Researcher: The surface this nanobody covers on bacterial S-ribosylhomocysteine lyase is a stretch of strands bearing tyrosines and aliphatic side chains, bordered by loops and charged residues.

The target sequence is: MERIASFTVDHTVLEPGLYLSRRDGNVVTFDLRFKKPNTGDLLSNSQMHSVEHLIATLLRNSQSRDAVVYFGPMGCQTGFYFLFDGDKLTNSQAIALLQAVFARAAEYDGPMPGCSAAECGNYRNLSVEEGRACCARYRDLIASWTEEMLVYPAK

The starting nanobody is: QGQLVESGGGLVQPGGSLRLSCADAGDTSGVRFMAWYRQAPGKERELVARILSDGSTNYADFVKGRFTISRDNAKSTLYLQMNSLKPEDTAMYYCARFTEDSSGSANLYWGQGTRVTVSA

This is the structural model for those sequences.
């Protein structure tokens, strides 16, 4: 097994942002932190599901879809994981992809992807309006994010 | 960390079939997806197929239609049914598990791999 660098996150000092969590072979994990952990300020279940569906759909329809491994919510409800193929995207390209995807999501005016009982087991928990709003706030947060800013804060 | 143990690799002729297995005897709480990756000599690992905790599946474009990923939750075993094998499928095949632990740390775990060789 190839040894892979990883970082221990300290949730007591973590701020909303975009961070490199780890690399496992060619798979890179980004931490998309929407809310400061351990403050009681969480994304609701509706917000988590709505952002997940909107962003996952946009990623899978993007020109970089072959590099996308996974996008999904954190159990603590303060953010999302984005996993991508680091042989197909550099960290800077992945940042640019996320900036573009969240900008598109913030302006999305179509029906919520997968918003039916046949497409989603919890379709009543989806709202394009809530998804757009969350994506717009995160879009603004990462609009000027750089590769140098991917480092978890030190305690 | 739980161990992932792959088996079922081997030598097969073009057009043949193999079924890979990945035993995962660990605690499955916090698992978000499992996947098969492969690594040909001199190349980076690449996704072959993944299965989410809700059972939905995705395949890399190069293997769609020939391979099927599945999971037996009762046996904690991941499978990859590989049909219509081609020489290009020759690689080390790895099982992977993406897990969020109770501390909020997310990790992608790998098995040791099982070798698949497709040649006449």
């Amino acid at each position: 097994m190839e040894r892979i660098a990883s970082f221990t996150v300290d949730h007591t000092v973590l701020e909303p942002g975009l961070y490199l969590s780890r690399r496992d072979g060619n798979v890179v994990t980004f931490d998309l932190r929407f809310k400061k952990p351990n403050t009681g300020d969480l994304l609701s279940n509706s917000q988590m599901h709505s952002v997940e569906h909107l962003i996952a759909t946009l990623l899978r329809n993007s020109q970089s879809r072959d590099a996308v491994v996974y996008f999904g919510p954190m159990g603590c409800q303060t953010g999302f994981y984005f996993l991508f193929d680091g042989d197909k995207l550099t960290n800077s390209q992945a940042i640019a992809l996320l900036q573009a995807v969240f900008a598109r999501a913030a302006e999305y005016d179509g029906p919520m992807p997968g918003c039916s009982a046949a497409e989603c087991g919890n379709y009543r928990n989806l709202s394009v309006e809530e998804g757009r709003a969350c994506c717009a706030r995160y879009r603004d947060l990462i609009a000027s994010w750089t590769e140098e800013m991917l480092v978890y804060p030190a305690k | 960390q739980g161990q992932l143990v792959e088996s079922g690799g081997g030598l097969v002729q073009p057009g043949g079939s193999l079924r890979l297995s990945c035993a995962d005897a660990g605690d499955t709480s916090g698992v978000r997806f499992m996947a098969w990756y492969r690594q040909a000599p001199g190349k980076e690992r690449e996704l072959v197929a993944r299965i989410l905790s809700d059972g939905s599946t995705n395949y890399a474009d190069f293997v769609k239609g020939r391979f099927t990923i599945s999971r037996d939750n009762a046996k904690s075993t991941l499978y990859l049914q590989m049909n219509s094998l081609k020489p290009e499928d020759t690689a080390m095949y790895y099982c992977a598990r993406f897990t969020e632990d109770s501390s909020g740390s997310a990790n992608l775990y790998w098995g040791q791999g099982t070798r698949v060789t497709v040649s006449a």

With both chains numbered sequentially, rather than by an antibody scheme, how do they meet?

Modeller: All the structures and binding changes here come from computation, not measurement. The binder's Phe33, Leu52 and Phe98 gather around target Tyr70, while its Glu100 and Ala106 lie against target Tyr81. Its Leu108 covers target Asp24 and Val27, flanked by framework residues. Each design mutates the parent, meaning the best binder so far.

Researcher: True or false: glutamine in place of Glu100, with histidine in place of Leu108, strengthens predicted binding.

Modeller: False; predicted binding gets weaker. In the parent's CDR3, Glu100 hydrogen-bonds to target Tyr81 and the Gly75 backbone. Removing its charge may weaken those bonds, and histidine may be too polar beside target Val27, but the variant has no reliable pose to check.

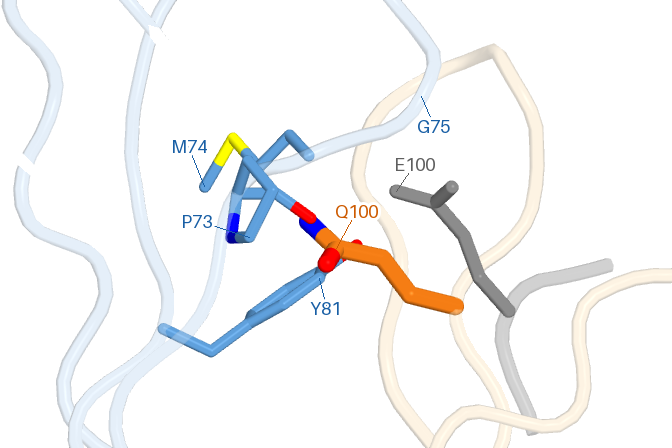
Glutamine in place of Glu100 is overlaid on the parent's pose near target Gly75 and Tyr81, with the old side chain gray, the new orange and target residues blue. Here and below, any dashes link polar atoms that lie close in one sampled model; the discussion ignores those that don't recur across predictions.

Researcher: Does tyrosine in place of both Phe33 and Gly104 gain or lose affinity?

Modeller: It loses predicted affinity. Phe33 in CDR1 rests against target Val69, Tyr70 and Leu83, where an added hydroxyl could be costly to bury. Gly104 in CDR3 only grazes target His11 and Tyr81, but may give the loop flexibility. With the docking uncertain, either could be responsible.

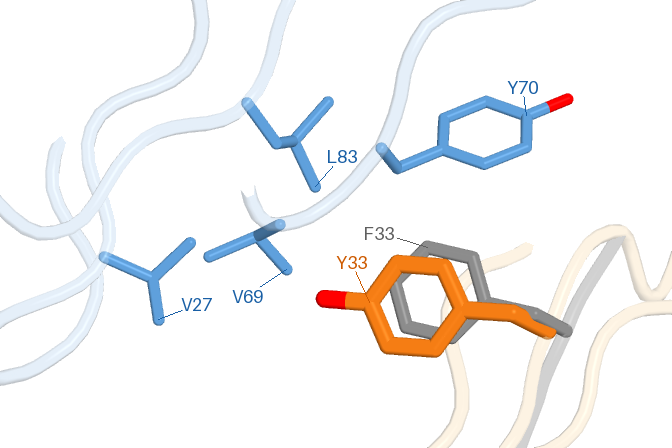
Tyrosine in place of Phe33 is shown with target Val69, Tyr70 and Leu83.

Researcher: Would you expect glutamine in place of Asn58 and methionine in place of Glu100 to help engagement?

Modeller: No, they should hinder it. Asn58 in CDR2 hardly reaches target Arg60, so I suspect methionine, which cannot reproduce Glu100's hydrogen bonds. No dependable complex emerges to confirm that.

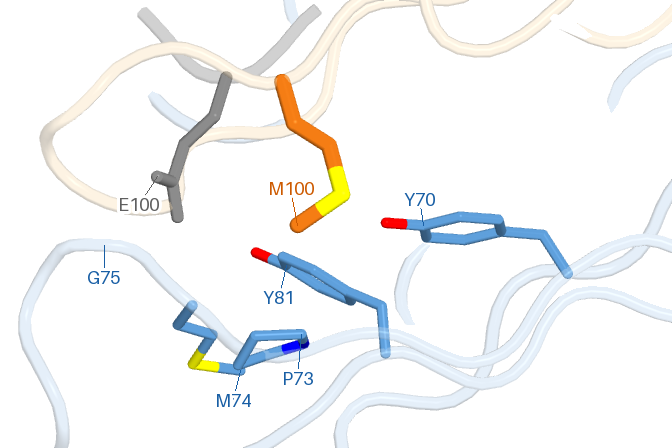
Methionine in place of Glu100 appears with target Met74, Gly75 and Tyr81.

Researcher: True or false: methionine in place of Leu52 and glutamine in place of Ala106 improve binding.

Modeller: False; modelled binding weakens, and the binder's placement becomes unclear. Leu52 in CDR2 meets target Tyr70, and Ala106 in CDR3 meets target Tyr81. Longer side chains may fit poorly against those rings.

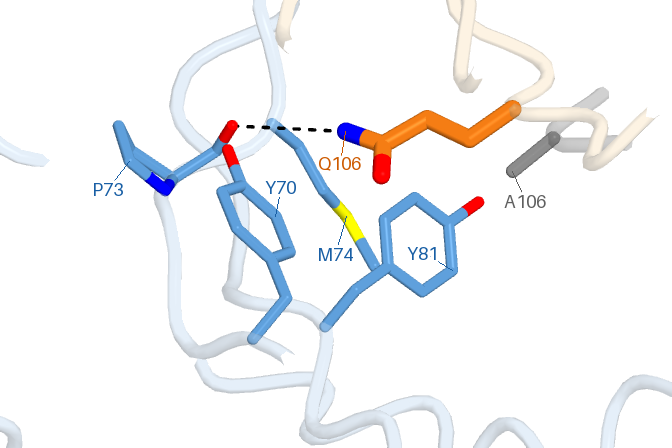
Glutamine in place of Ala106 is drawn with target Met74 and Tyr81.

Researcher: Explain how affinity responds to glutamate in place of Arg32, tyrosine in place of Phe33 and isoleucine in place of Leu108.

Modeller: Computed affinity falls. Arg32 in CDR1 donates a hydrogen bond to the target's Pro73 backbone, which glutamate cannot do. The other mutations alter side chains lying on hydrophobic strand residues, and without a trustworthy pose I cannot say which matters most.

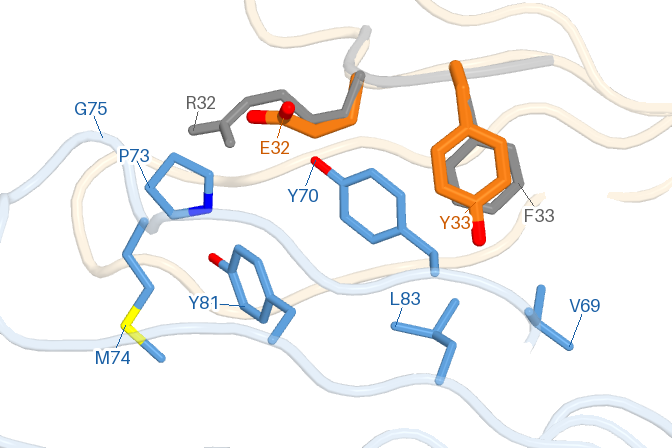
Tyrosine in place of Phe33 and glutamate in place of Arg32 are overlaid on the parent's pose near target Tyr70 and Pro73.

Researcher: Should leucine in place of Glu100, glutamine in place of Gly104 and aspartate in place of Ala106 help?

Modeller: No, they are predicted to hinder engagement, leaving no settled pose. All three positions border target Tyr81. Leucine cannot hydrogen-bond to it, and aspartate brings charge where a methyl group sits, both plausible costs.

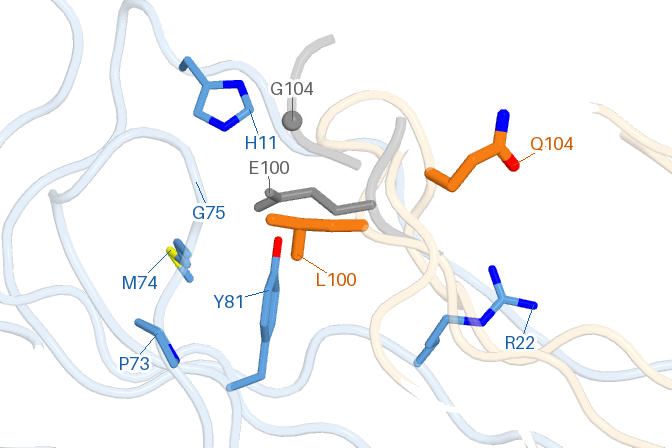
Leucine in place of Glu100 and glutamine in place of Gly104 are overlaid on the parent's pose near target His11, Gly75 and Tyr81.

Researcher: True or false: proline in place of Arg32 and tyrosine in place of Leu52 strengthen binding.

Modeller: False; binding is predicted to weaken. Proline cannot donate the hydrogen bond to target Pro73 and may distort CDR1, while tyrosine may crowd target Tyr70. The variant's geometry is too uncertain to tell.

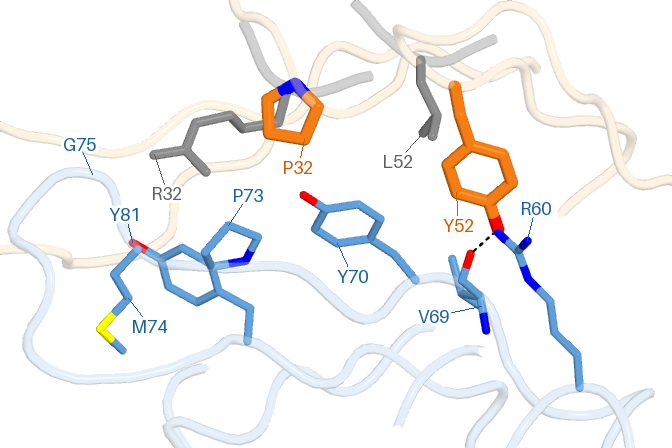
Proline in place of Arg32 and tyrosine in place of Leu52 appear with target Tyr70 and Pro73.

Researcher: Is affinity gained or lost with arginine in place of Asn107 and phenylalanine in place of Leu108?

Modeller: The predicted gain is large, and this design becomes the parent. Phe108 keeps the contacts with target Asp24 and Val27, reaches target Leu83 and adds a hydrogen bond from its backbone to Asp24. Arg107 still lies against target Arg22, but trades a hydrogen bond for a nearby like charge. Elsewhere, binder Asp61 moves away from target Asp66, perhaps easing repulsion. Fuller hydrophobic coverage is a tempting explanation, though the two mutations arrive together.

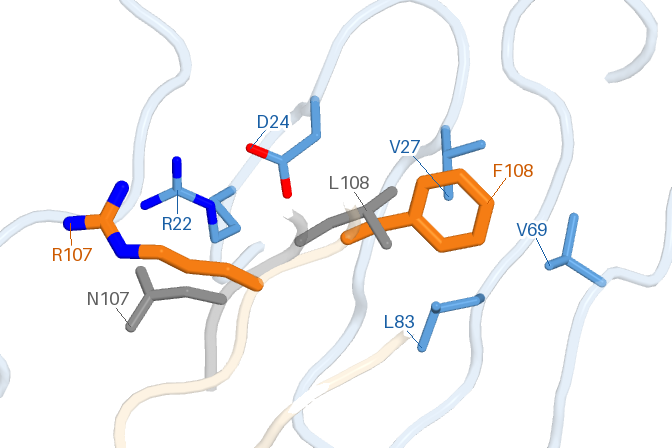
Phenylalanine in place of Leu108 and arginine in place of Asn107 are shown with target Arg22, Asp24, Val27 and Leu83.

Researcher: Would alanine in place of Arg32, phenylalanine in place of Arg50 and glutamate in place of Ala106 aid engagement?

Modeller: No, I expect them to hinder it severely, and no credible complex forms. Arg32 and CDR2's Arg50 hydrogen-bond to the target backbone at Pro73 and Val69, respectively. Neither replacement can, and glutamate may also crowd target Tyr81.

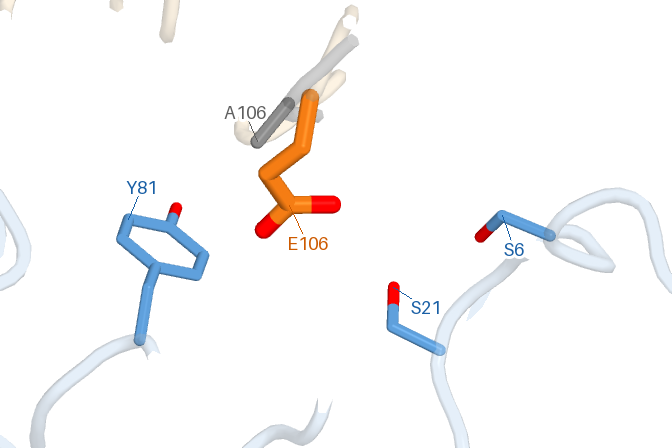
Glutamate in place of Ala106 is overlaid on the parent's pose near target Ser6, Ser21 and Tyr81.

Researcher: True or false: serine in place of Gly104 and tryptophan in place of Phe108 tighten binding.

Modeller: False; computed binding gets weaker. Ser104 adds a hydrogen bond to the target's Cys76 backbone, and Trp108 extends to target Val69, but binder Phe33 loses touch with target Leu83. The bigger ring may disturb neighbouring packing, though the contacts do not clearly explain the loss.

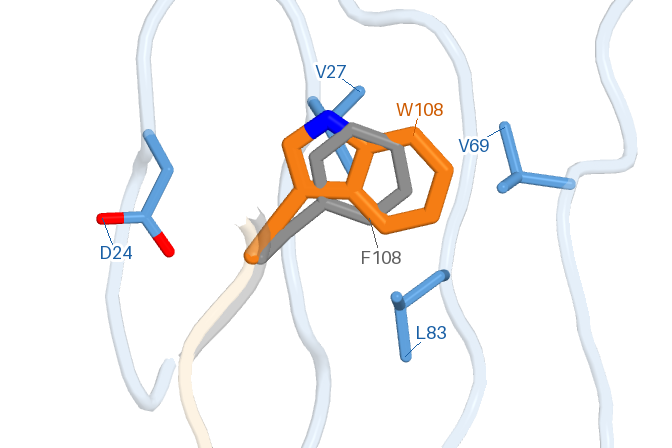
Tryptophan in place of Phe108 appears with target Asp24, Val27, Val69 and Leu83.

Researcher: What happens to affinity with arginine in place of Phe33, glycine in place of Ser103 and glutamate in place of Phe108?

Modeller: Predicted affinity drops sharply, with no convincing pose. Ser103 in CDR3 only brushes target His11. The likelier cause is putting charges where two rings cover target Val27, Tyr70 and Leu83, since burying a charge strips away its water.

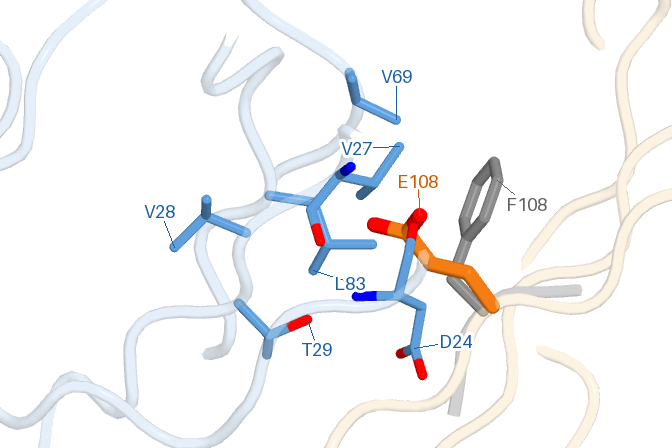
Glutamate in place of Phe108 is overlaid on the parent's pose near target Asp24, Val27 and Leu83.

Researcher: Would you expect glutamine in place of Arg32 and isoleucine in place of Thr57 to help?

Modeller: Yes, they are predicted to help, and both pass into the new parent. Gln32 keeps the hydrogen bond to the target's Pro73 backbone, and also leans on target Tyr70 and hydrogen-bonds to it. An amide seems suited to bridging the two. Binder position 57, in CDR2, has no lasting target contact before or after, but could act indirectly.

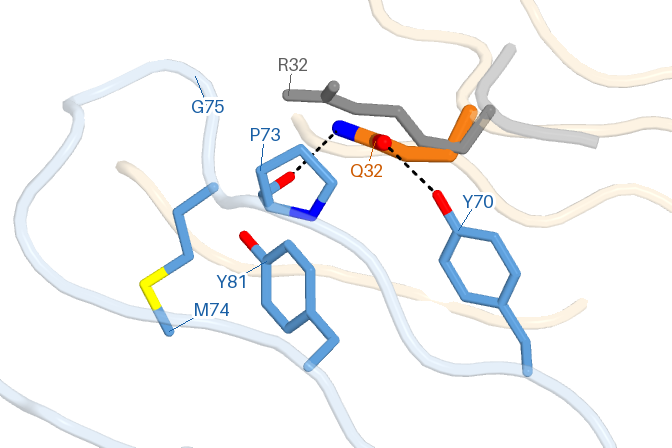
Glutamine in place of Arg32 is drawn with target Tyr70 and Pro73.

Researcher: True or false: tyrosine in place of Asn58 and threonine in place of Ser103 strengthen binding.

Modeller: False; modelled binding weakens. Tyr58 gains a contact with target Arg60, while Thr103, like serine, only skims target His11. Those contacts leave the decline unexplained.

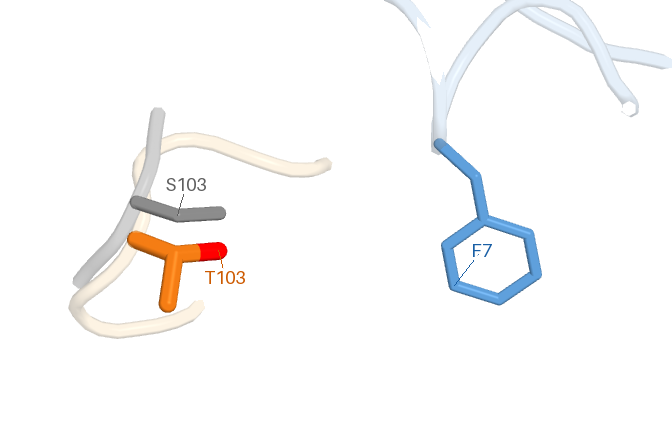
Threonine in place of Ser103 is shown with target Phe7.

Researcher: Does restoring arginine in place of Gln32 and leucine in place of Phe108 gain or lose affinity?

Modeller: Neither; predicted affinity is about the same, so the parent stays. Arg32 loses the hydrogen bond to target Tyr70 but still touches it and bonds to target Pro73. Leu108 makes the same contacts with target Asp24 and Val27 as this parent's phenylalanine, including the backbone hydrogen bond. That cautions against crediting the earlier large gain to the ring alone.

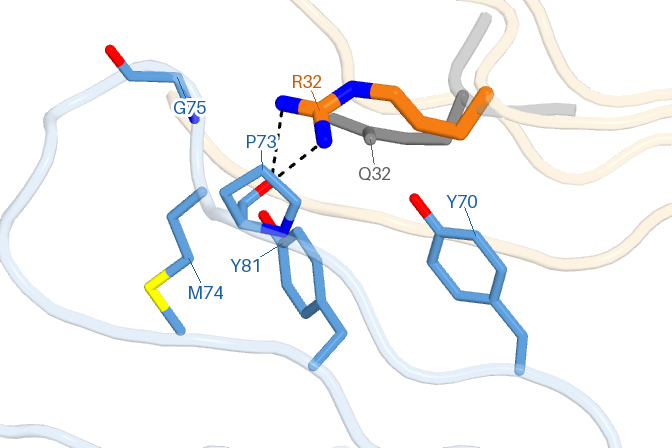
Arginine in place of Gln32 appears with target Tyr70 and Pro73.

Researcher: Should arginine in place of Gln32, alanine in place of Leu52 and aspartate in place of Thr99 help engagement?

Modeller: Yes, predicted engagement improves, and all three are carried forward. Arg32 rests on target Tyr70 without glutamine's hydrogen bonds, Ala52 scarcely reaches that ring, and position 99 in CDR3 still has no stable target contact. However, binder Phe33 and Tyr37 pick up target Val69 and Val27, respectively, and binder Arg107 draws back from target Arg22. The binder may settle with better packing and less repulsion there, although its Glu44 exchanges a salt bridge to target Lys88 for proximity to target Asp87. No single mutation can take the credit.

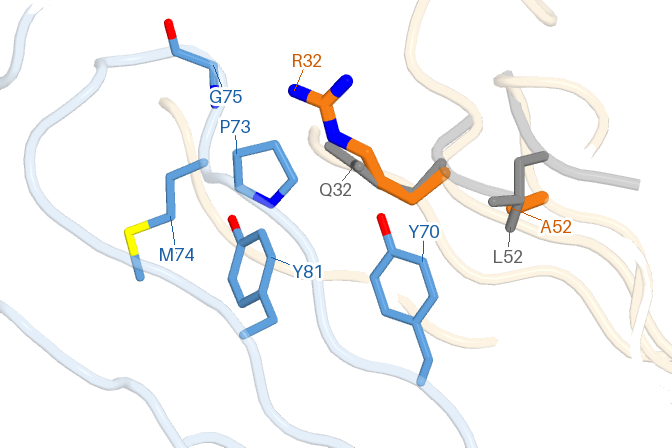
Arginine in place of Gln32 and alanine in place of Leu52 are shown with target Tyr70 and Pro73.

Researcher: True or false: threonine in place of Met34 and leucine in place of Ala106 improve binding.

Modeller: False; predicted binding is far weaker, and the pose is unresolved. Ala106 sits against target Tyr81 while its backbone hydrogen-bonds to target Arg22, so leucine may not fit. Met34 in CDR1 makes no persistent target contact, but may support the fold.

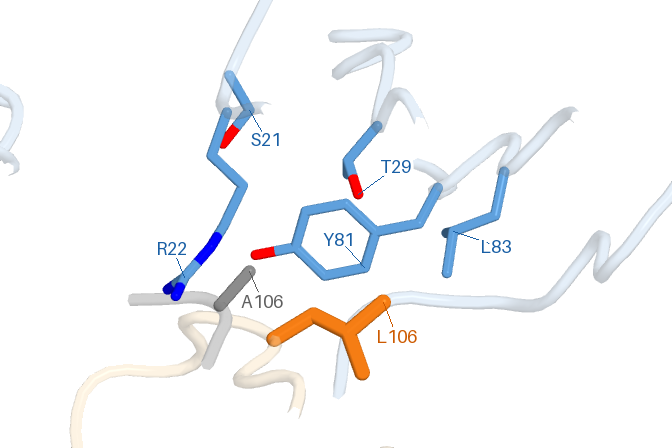
Leucine in place of Ala106 is drawn with target Ser21, Arg22 and Tyr81.

Researcher: Explain whether isoleucine in place of Phe33 and tyrosine in place of Ala106 raise or lower affinity.

Modeller: They lower computed affinity greatly. Isoleucine lacks the flat ring that spans target Val69, Tyr70 and Leu83, and tyrosine adds considerable bulk beside target Tyr81. Either could spoil the fit, though no reliable arrangement shows how.

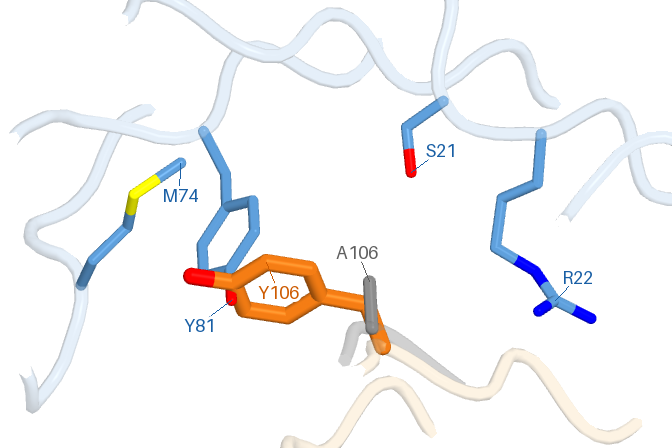
Tyrosine in place of Ala106 is overlaid on the parent's pose near target Arg22, Met74 and Tyr81.

Researcher: Would isoleucine in place of Arg32, serine in place of Phe98 and tyrosine in place of Arg107 help?

Modeller: No, they are expected to hinder engagement badly, with no clear docking. Phe98 in CDR3 contacts target Thr29, Tyr70, Tyr81 and Leu83, so serine probably leaves a central cavity. Arg32 meets target Tyr70 and Arg107 just grazes target Arg22, so their replacements may also contribute.

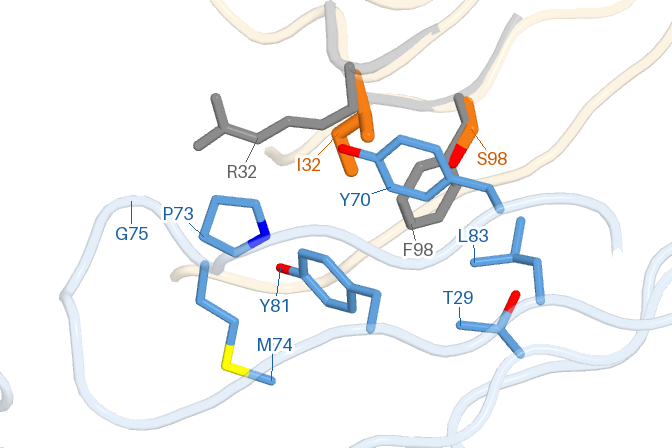
Serine in place of Phe98 and isoleucine in place of Arg32 are overlaid on the parent's pose near target Thr29, Tyr70, Tyr81 and Leu83.

Researcher: Which design comes out best overall?

Modeller: The one with alanine in place of Leu52, isoleucine in place of Thr57, aspartate in place of Thr99, arginine in place of Asn107 and phenylalanine in place of Leu108. It is predicted to bind far better than the start, with a confidently modelled interface.

Its sequence is: QGQLVESGGGLVQPGGSLRLSCADAGDTSGVRFMAWYRQAPGKERELVARIASDGSINYADFVKGRFTISRDNAKSTLYLQMNSLKPEDTAMYYCARFDEDSSGSARFYWGQGTRVTVSA

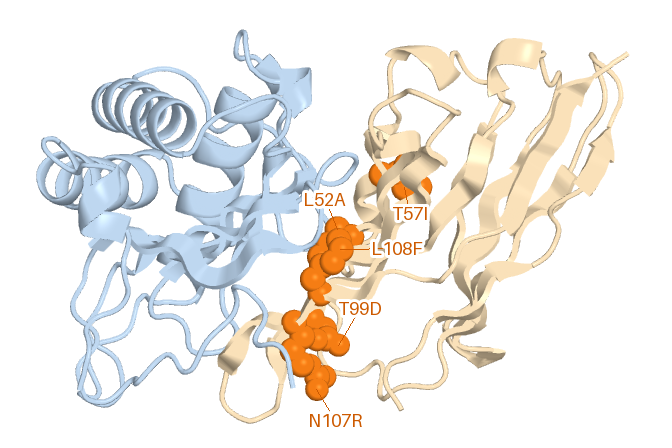
The whole final complex shows the target in pale blue and the binder in pale orange, with side chains that differ from the start as orange spheres.

Researcher: What does this target want from a binder?

Modeller: The predictions favor aromatic rings at binder positions 33 and 98, covering target Tyr70 and Leu83, and a hydrophobic side chain at binder position 108 over target Val27, where phenylalanine and leucine both appear workable. Beside target Tyr81, they favor the binder's hydrogen-bonding Glu100 and its small Gly104 and Ala106. Arginine or glutamine suits binder position 32, and position 52 can be as small as alanine. Ile57, Asp99 and Arg107 accompany gains despite little direct contact in the final complex.

Because the mutations come in groups, these preferences are inferences. The predictions disfavor designs that put charge on the hydrophobic patch, shrink the central rings, replace Glu100 or enlarge Ala106. Extra contacts alone do not guarantee a gain, so the safer course is to preserve the fit around the target's two tyrosines.